Engineer: A phenylalanine follows two prolines in a loop at our site on the target, Microcin J25-processing protein McjB C-terminal domain-containing protein. The binder is an antibody Fv.

The target sequence: MTTEQVLAHRPSRLGRRLTVLAVVAFARVLAHRSPDLICRVLRRISRGARPATRQEAAAARRDTVANSAFCAGPVGCLPRSIATALLCRQRGAWPDWVAGVRRHPPFGAHAWVEVDGVAVDEPYPDGFHIPMLTVRSPSR

The starting design: VH: QVQLVQSGAEVKKPGASVKVSCKAFGYTSTLYSIHWVRQAPGQGLEWVGWIAIGTGYTNYAQKFQGRVTMTRDTSISTAYMELSRLRSDDTAVYYCARADFWKGSPFAMDYWGQGTMVTVSS VL: DIQMTQSPSSVSASVGDRVTIACRASQSIGSYLNWYQQRPGKAPQLLIYAASNLYSGVPSRFSGSGSGTDFTLTINSLQPEDFATYYCQQMYSYPLTFGGGTKLEIK

Modelled complex:
């Protein structure tokens, strides 16, 4: 068996999965609330965080989709984006959380995260969605 | 009830600029956009552009690109349209109109201001 | 730009009549079309959105139909307050464009 290096603290990998599952569960509950409530909650949670790096946000997003088929699926963008931001917050960071609408028909809603104004691991070209709402990193 | 109240009529000379304001009143717990639409005397409606209130994103009709700037001040629920290098064919009533992002399309304008007459004459 | 052509440019009708106003897009716009009513000296008001959805508070005598390039607004049993100019508007792509208007006059 070609092993990935198993670190001396294997429980951190299991603990990480349990943390991701808990964060995804919370994100799915919050995603059923109004946009105003979602934004108020996210703004409060983001207080005191530093800006996330692209690598941190990408890792959080990968963890989210790896541990939730719903968040990986076609209607999971809202809870996926929320969980991604919350996982970054657990490491003291916040990416910009963004919700918007397709630029061209069909005008469907979408939610994602950005670092330095660039969407993280979204399958769409720049400008595909018009940003309508954001909870930015609380940097100045 | 949502209501949009615009600034008063303006008379300008060719080459000048005008800035029209549009203040929103009422319950507005959802994200919205403001469109600007003008109507020359006796003519139809012409879209100038729009602004997403939550982010400040703008898109202008190409005809006005370079002459129009749309901004907003969310602390006072007010959107602005500034049109520069005015000429006589800019004489029109300028309307602001709201579209609710969540309830449908940001391009179906459900609440309109009363209009602002801008007259450009030498 | 997507050009919106309304016909007729004006129509004369009596209270109680049924009126149909047509709007044609220069390319397919799906169902991304709105209808507005503008009374003289007033701002436009939304009647129909997304081709066929009656906006809240609009009387049921108004209806919209069509998809693709051809759309109609129908007013059943005209009332005195319905004498106005009607505009279609596409919301498919930038720039948003309106039809030239159809003026509905009392006979």
């Amino acid at each position: 068996m070609t092993t990935e290096q198993v670190l001396a603290h294997r429980p951190s990998r299991l603990g990480r999965r349990l943390t991701v599952l808990a964060v995804v569960a919370f994100a799915r509950v919050l995603a059923h609330r109004s946009p105003d409530l979602i934004c108020r909650v996210l703004r409060r949670i983001s207080r005191g965080a530093r800006p996330a790096t692209r690598q941190e946000a990408a890792a959080a997003r990968r963890d989210t989709v790896a541990n939730s088929a719903f968040c990986a699926g076609p209607v999971g963008c809202l809870p996926r984006s929320i969980a991604t931001a919350l996982l970054c917050r657990q490491r003291g960071a916040w990416p910009d959380w963004v919700a918007g609408v397709r630029r061209h028909p069909p005008f469907g809603a979408h939610a994602w995260v950005e670092v330095d104004g660039v969407a993280v691991d979204e399958p769409y070209p720049d400008g595909f969605h018009i940003p309508m709402l954001t909870v930015r990193s609380p940097s100045r | 009830q949502v209501q949009l109240v615009q600034s008063g009529a303006e008379v300008k000379k060719p080459g000048a600029s005008v800035k029209v304001s549009c203040k929103a009143f009422g319950y507005t717990s959802t994200l919205y956009s403001i469109h600007w639409v003008r109507q020359a005397p006796g003519q139809g409606l012409e879209w100038v552009g729009w602004i997403a209130i939550g982010t400040g994103y703008t898109n202008y009709a190409q005809k006005f690109q370079g002459r129009v700037t749309m901004t907003r001040d969310t602390s006072i629920s007010t959107a602005y349209m500034e049109l520069s290098r005015l000429r006589s064919d800019d004489t029109a009533v300028y309307y602001c109109a709201r579209a609710d992002f969540w309830k449908g399309s940001p391009f179906a304008m459900d609440y309109w201001g009363q209009g602002t007459m801008v007259t450009v004459s030498s | 730009d997507i050009q919106m052509t309304q016909s007729p440019s004006s129509v004369s009708a009596s209270v109680g009549d049924r009126v149909t106003i047509a709007c044609r897009a220069s390319q397919s716009i799906g169902s991304y079309l709105n209808w507005y009513q503008q009374r003289p000296g007033k701002a436009p008001q939304l009647l129909i959105y997304a081709a066929s959805n009656l906006y809240s508070g609009v009387p049921s005598r108004f209806s919209g139909s069509g998809s693709g390039t051809d759309f109609t607004l129908t007013i059943n049993s005209l009332q005195p307050e319905d004498f106005a100019t009607y505009y279609c508007q596409q919301m498919y792509s930038y720039p948003l464009t309106f039809g030239g208007g159809t003026k509905l006059e009392i006979k």

Analyst: The structures are computed, and every binding outcome is judged from those models rather than measured. HC and LC mark the antibody's heavy and light chains, each numbered sequentially. That phenylalanine is target F107.

Engineer: The first round pairs HC A52D with HC S105N. The alanine rests on target M132, and the serine grazes target F107. Is this variant predicted to bind more strongly?

Analyst: No, more weakly, so the starting design remains our reference, the best so far. The variant cannot be placed reliably. A charge beside the nonpolar methionine may be costly, but neither mutation is isolated.

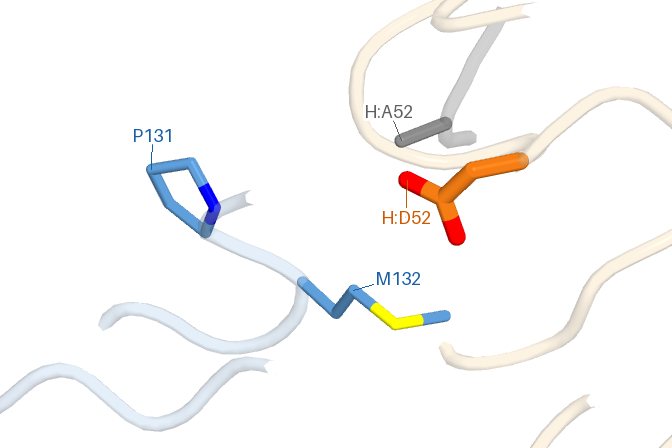
HC A52D near target P131 and M132, with the old side chain gray, the new one orange and target residues blue. In every panel, a dashed line is a polar contact in that particular model; the description keeps to bonds found in a majority of the models.

Engineer: Next come HC T30N, HC F101M and LC Y92D. The threonine skims target D36, the phenylalanine meets target V101 and M132, and the tyrosine touches target P105. Can these be regarded as beneficial?

Analyst: No, they are predicted to be detrimental, and the binding geometry is uncertain. Removing two aromatic rings may sacrifice too much packing.

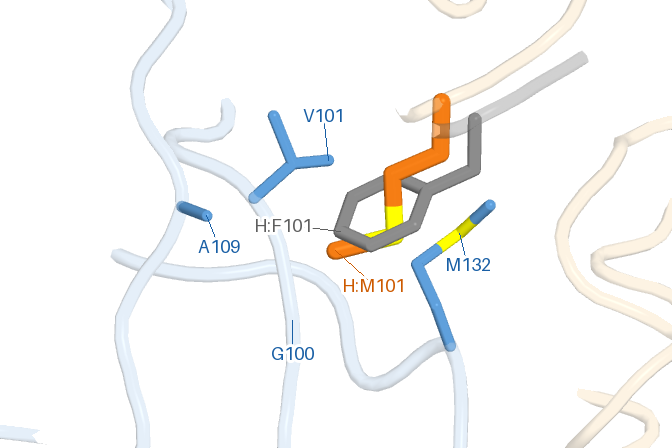
HC F101M beside target V101, A109 and M132.

Engineer: HC W50L, W102V and F107M replace rings that contact, respectively, target I130 and M132, target P35, and target F107. Is that expected to enhance or reduce affinity?

Analyst: It is expected to reduce it, and no dependable arrangement emerges. The smaller side chains probably cover less hydrophobic surface, though their separate effects are unknown.

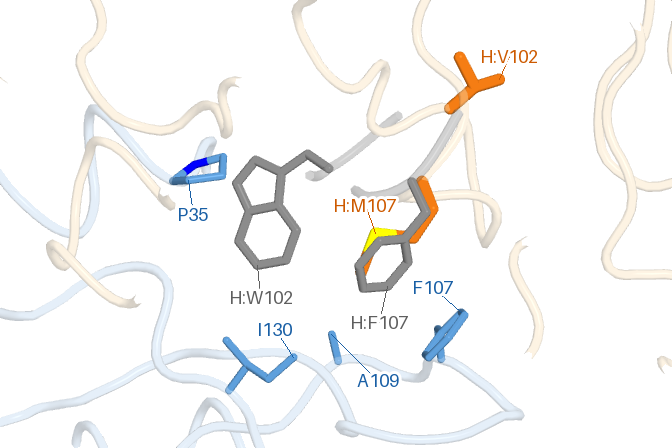
HC F107M and W102V laid onto the earlier pose, with target P35, F107, A109 and I130.

Engineer: HC Y57 hydrogen-bonds to target R103 and leans on target I130. Is modelled binding better after HC Y57M, or not?

Analyst: It's predicted to be worse, with the antibody's placement unresolved. Methionine lacks both the hydroxyl and the ring, and either loss could matter.

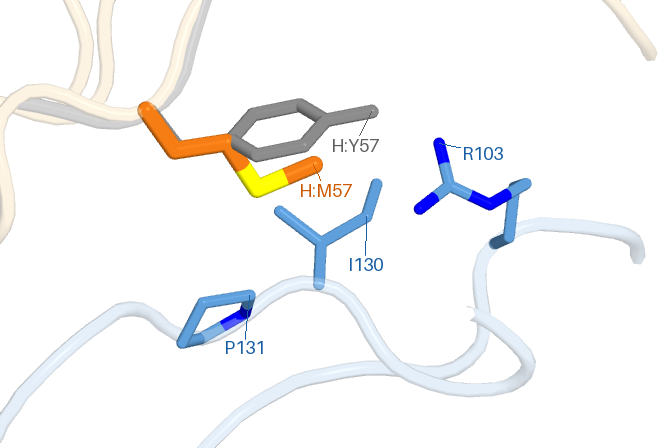
HC Y57M laid onto the earlier pose, with target R103, I130 and P131.

Engineer: HC S29 hydrogen-bonds to target D36, while LC M91 brushes target F107. Is the variant with HC S29N and LC M91W predicted to bind more strongly?

Analyst: No, the prediction is weaker binding, without a trustworthy geometry. Asparagine might disturb the hydrogen bond, or tryptophan might crowd the target loop.

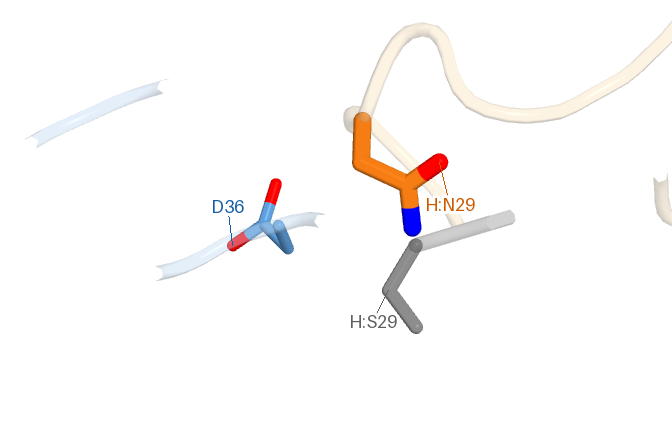
HC S29N beside target D36.

Engineer: HC F101P alone replaces the ring lying against target V101 and M132. Can it be regarded as beneficial?

Analyst: No, it is computed to be detrimental, and the contacts are too uncertain to read. Proline has less reach and restricts the backbone, so it may distort CDR-H3, the third heavy-chain binding loop.

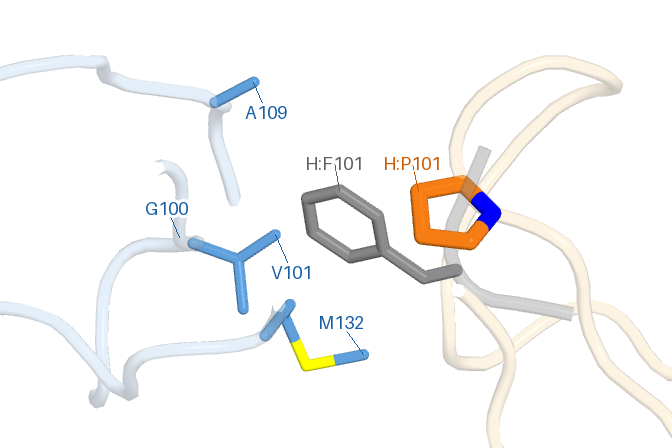
HC F101P beside target V101, A109 and M132.

Engineer: HC G54 only just reaches target M132. Is HC G54M expected to be affinity-enhancing or affinity-reducing?

Analyst: Expected to be reducing, with no convincing fit. This part of CDR-H2 may need glycine's flexibility or lack room for a side chain.

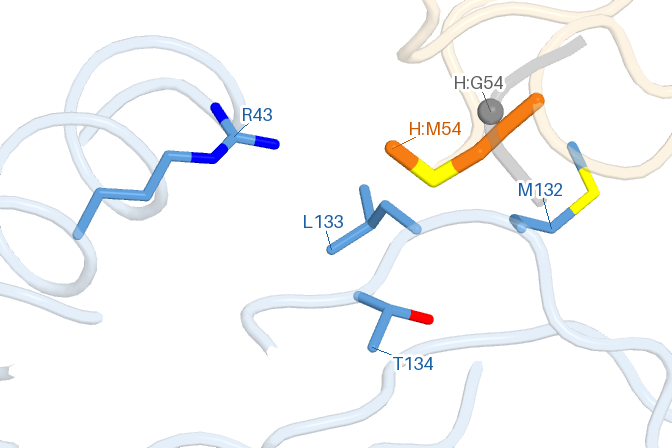
HC G54M near target R43, M132, L133 and T134.

Engineer: LC Y32 lies across target P105, P106 and F107. Is binding predicted to be better after LC Y32M?

Analyst: No, worse, so the start is still the reference. The modelled complex is poorly defined. Aromatic faces stack well on prolines, which a flexible methionine may fail to imitate.

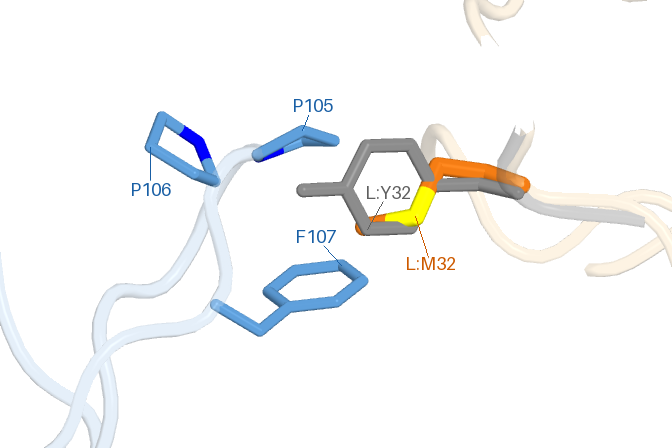
LC Y32M laid onto the earlier pose, with target P105, P106 and F107.

Engineer: HC L31 touches target L133. Is the HC L31V variant predicted to bind more strongly?

Analyst: Yes, it appears stronger in the model and becomes the reference. Valine keeps target L133 and adds target P35. Its compact, branched shape probably fits better between those nonpolar residues.

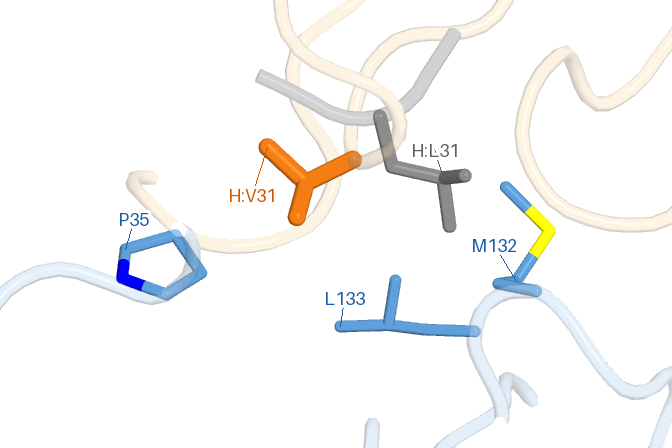
HC L31V beside target P35, M132 and L133.

Engineer: HC W102 now contacts target P35, I38 and L78. Can HC W102Y be regarded as beneficial?

Analyst: Yes, it is predicted to be beneficial and carries forward. Tyrosine sits against target S34 and P35. A smaller, more polar ring may suit that spot, but the contacts alone don't explain the gain.

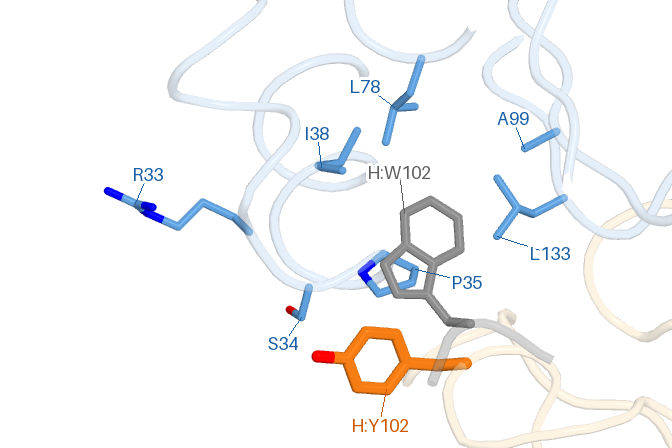
HC W102Y among target S34, P35, I38 and L78.

Engineer: This round combines HC G54A with the reversal HC Y102W. The glycine grazes target M132 and T134, and the tyrosine meets target S34 and P35. Is affinity expected to rise or fall?

Analyst: Expected to fall, so neither is kept. Alanine reaches target L133, and tryptophan touches target P35, L78 and L133. However, HC V31, T55 and Y57 lose contact with target D36, T134 and P131, respectively. Undoing the previous gain may contribute, as may replacing the glycine.

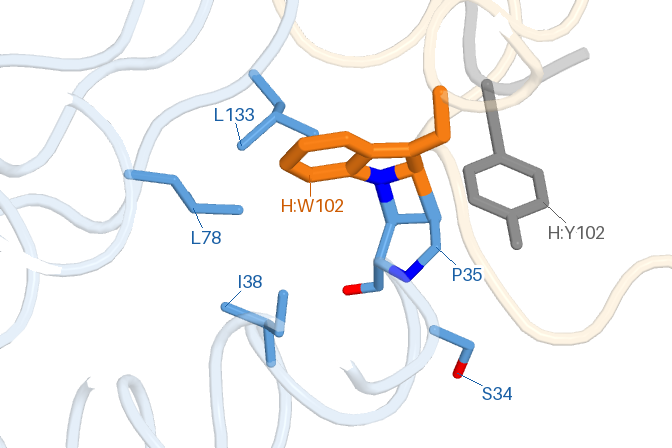
HC Y102W among target S34, P35, L78 and L133.

Engineer: HC S29A removes the hydroxyl from the serine that hydrogen-bonds to target D36. Is modelled binding better, or not?

Analyst: It's predicted to be worse, and serine stays. Alanine makes no stable contact, and the antibody shifts. HC T28 picks up a hydrogen bond to target D36 and some new packing forms, but HC T55 loses target L133 and T134, and HC Y57 loses target P131. The gains apparently don't cover the losses.

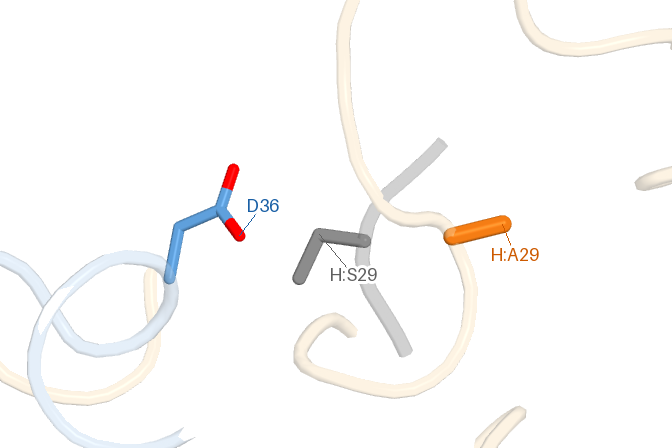
HC S29A beside target D36.

Engineer: Now consider HC A52L, K103F and F107I. The alanine touches target M132, the lysine has no consistent partner, and the phenylalanine meets target F107. Is this variant predicted to bind more strongly?

Analyst: Yes, stronger binding is predicted, and all three enter the reference. HC L52 spans target V101, I130 and M132. HC F103 settles against target C77, L78, A109, H110 and A111, while HC I107 keeps target F107. The antibody moves, with HC W50 trading target I130 for target F107 and HC S29 losing its hydrogen bond. Burying more nonpolar surface is the likely benefit, though this round cannot divide the credit.

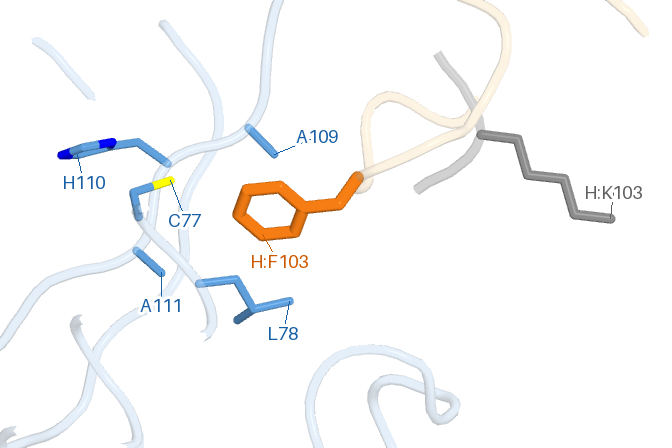
HC K103F with the old binder laid onto the new pose, beside target C77, L78, A109, H110 and A111.

Engineer: HC Y102W returns, alongside LC M91Q. The tyrosine now touches only target P35, and the methionine rests on target F107. Can the pair be regarded as beneficial?

Analyst: Yes, the models find it beneficial, and both are kept. HC W102 reaches target P35, L78, A99 and L133, while LC Q91 stays against target F107. The larger ring may suit the shifted pose, but its companion mutation also differs from last time, so glutamine could be responsible.

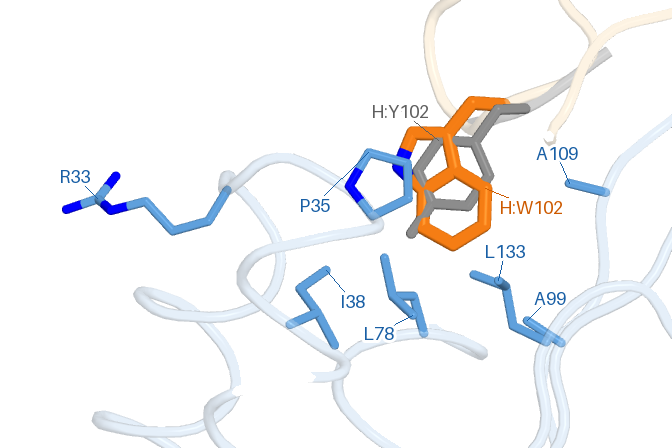
HC Y102W among target P35, L78, A99 and L133.

Engineer: What about HC F103V with LC S93V? The phenylalanine covers target C77, L78 and A109 through A111, and the serine skims target P105. Is the expected effect on affinity enhancing or reducing?

Analyst: Expected to be reducing. HC V103 scarcely reaches target L78, and LC V93 remains marginal at target P105. Losing the ring looks the likelier cause.

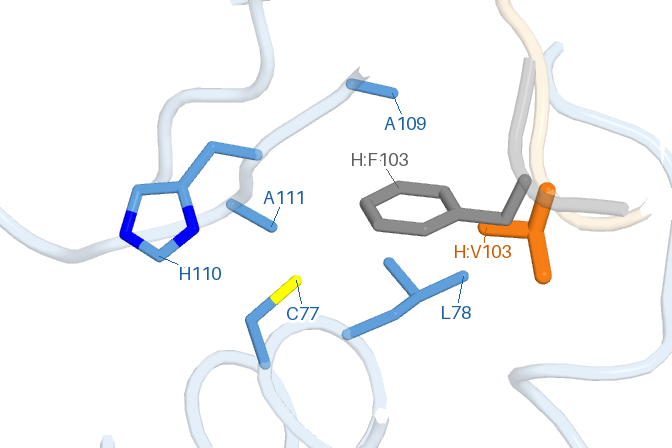
HC F103V beside target C77, L78, A109, H110 and A111.

Engineer: Take HC F103V alone, replacing the same ring on the same patch. Is modelled binding better, or not?

Analyst: It's predicted to be worse, so the reference holds. Valine merely brushes target L78 and A109. This isolates the position and suggests that hydrophobicity is insufficient without the size to fill the patch.

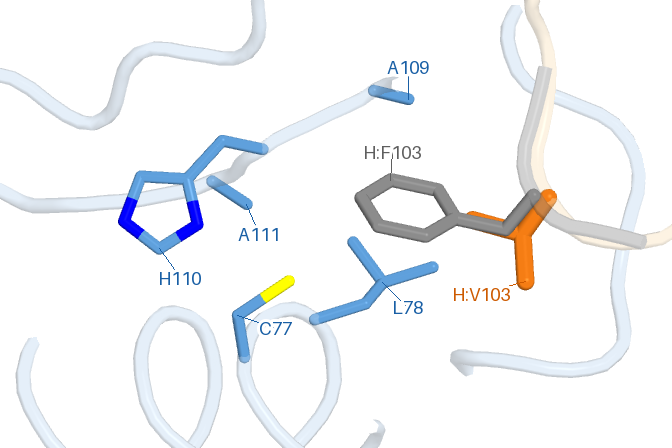
HC F103V alone, with target C77, L78, A109, H110 and A111.

Engineer: HC Y27 has no lasting target contact, and HC F101 lies against target V101 and M132. Is the variant with HC Y27K and F101L predicted to bind more strongly?

Analyst: Yes, it appears stronger in the prediction and becomes the reference. HC K27 also finds no regular partner, and HC L101 retains only target V101. Leucine seems adequate there, but these contacts don't explain the improvement, and either mutation could supply it.

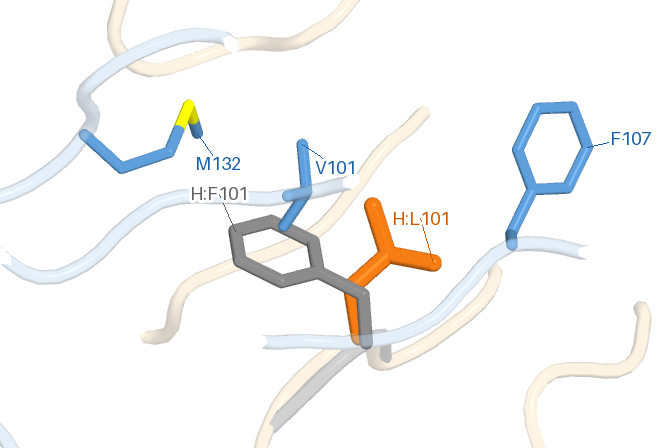
HC F101L beside target V101, F107 and M132.

Engineer: Which design is best overall?

Analyst: That one, which is predicted to be far better than the start and has a confidently modelled interface. It carries HC Y27K, L31V, A52L, F101L, K103F and F107I, plus LC M91Q.

Its sequence: VH: QVQLVQSGAEVKKPGASVKVSCKAFGKTSTVYSIHWVRQAPGQGLEWVGWILIGTGYTNYAQKFQGRVTMTRDTSISTAYMELSRLRSDDTAVYYCARADLWFGSPIAMDYWGQGTMVTVSS VL: DIQMTQSPSSVSASVGDRVTIACRASQSIGSYLNWYQQRPGKAPQLLIYAASNLYSGVPSRFSGSGSGTDFTLTINSLQPEDFATYYCQQQYSYPLTFGGGTKLEIK

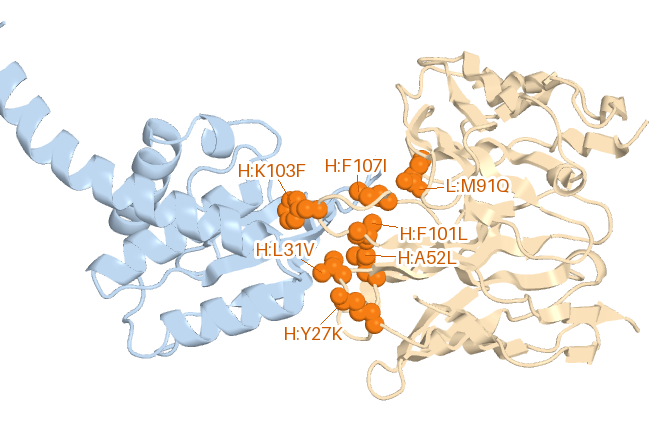
The whole final complex, with the target pale blue, the binder pale orange and side chains that differ from the start as orange spheres.

Engineer: What does this target want from a binder?

Analyst: The predictions favor hydrophobic side chains sized to each patch. That means compact HC V31 by target P35 and L133, and a large ring at HC 103 against target C77, L78 and A109 through A111. Combined mutations also support leucines at HC 52 and 101 around target V101, and an aromatic at HC 102, whose best size seems to depend on context.

Target F107 is surrounded by HC W50 and I107 and LC Q91, Y94 and L96, with LC Y94 also hydrogen-bonding to the backbone of target R103. The models prefer tyrosine to methionine at HC 57, by target R103 and I130, and at LC 32, by the target's prolines. They disfavor proline at HC 101, enlarging HC G54, shrinking HC F103 to valine and, less certainly, a negative charge at HC 52.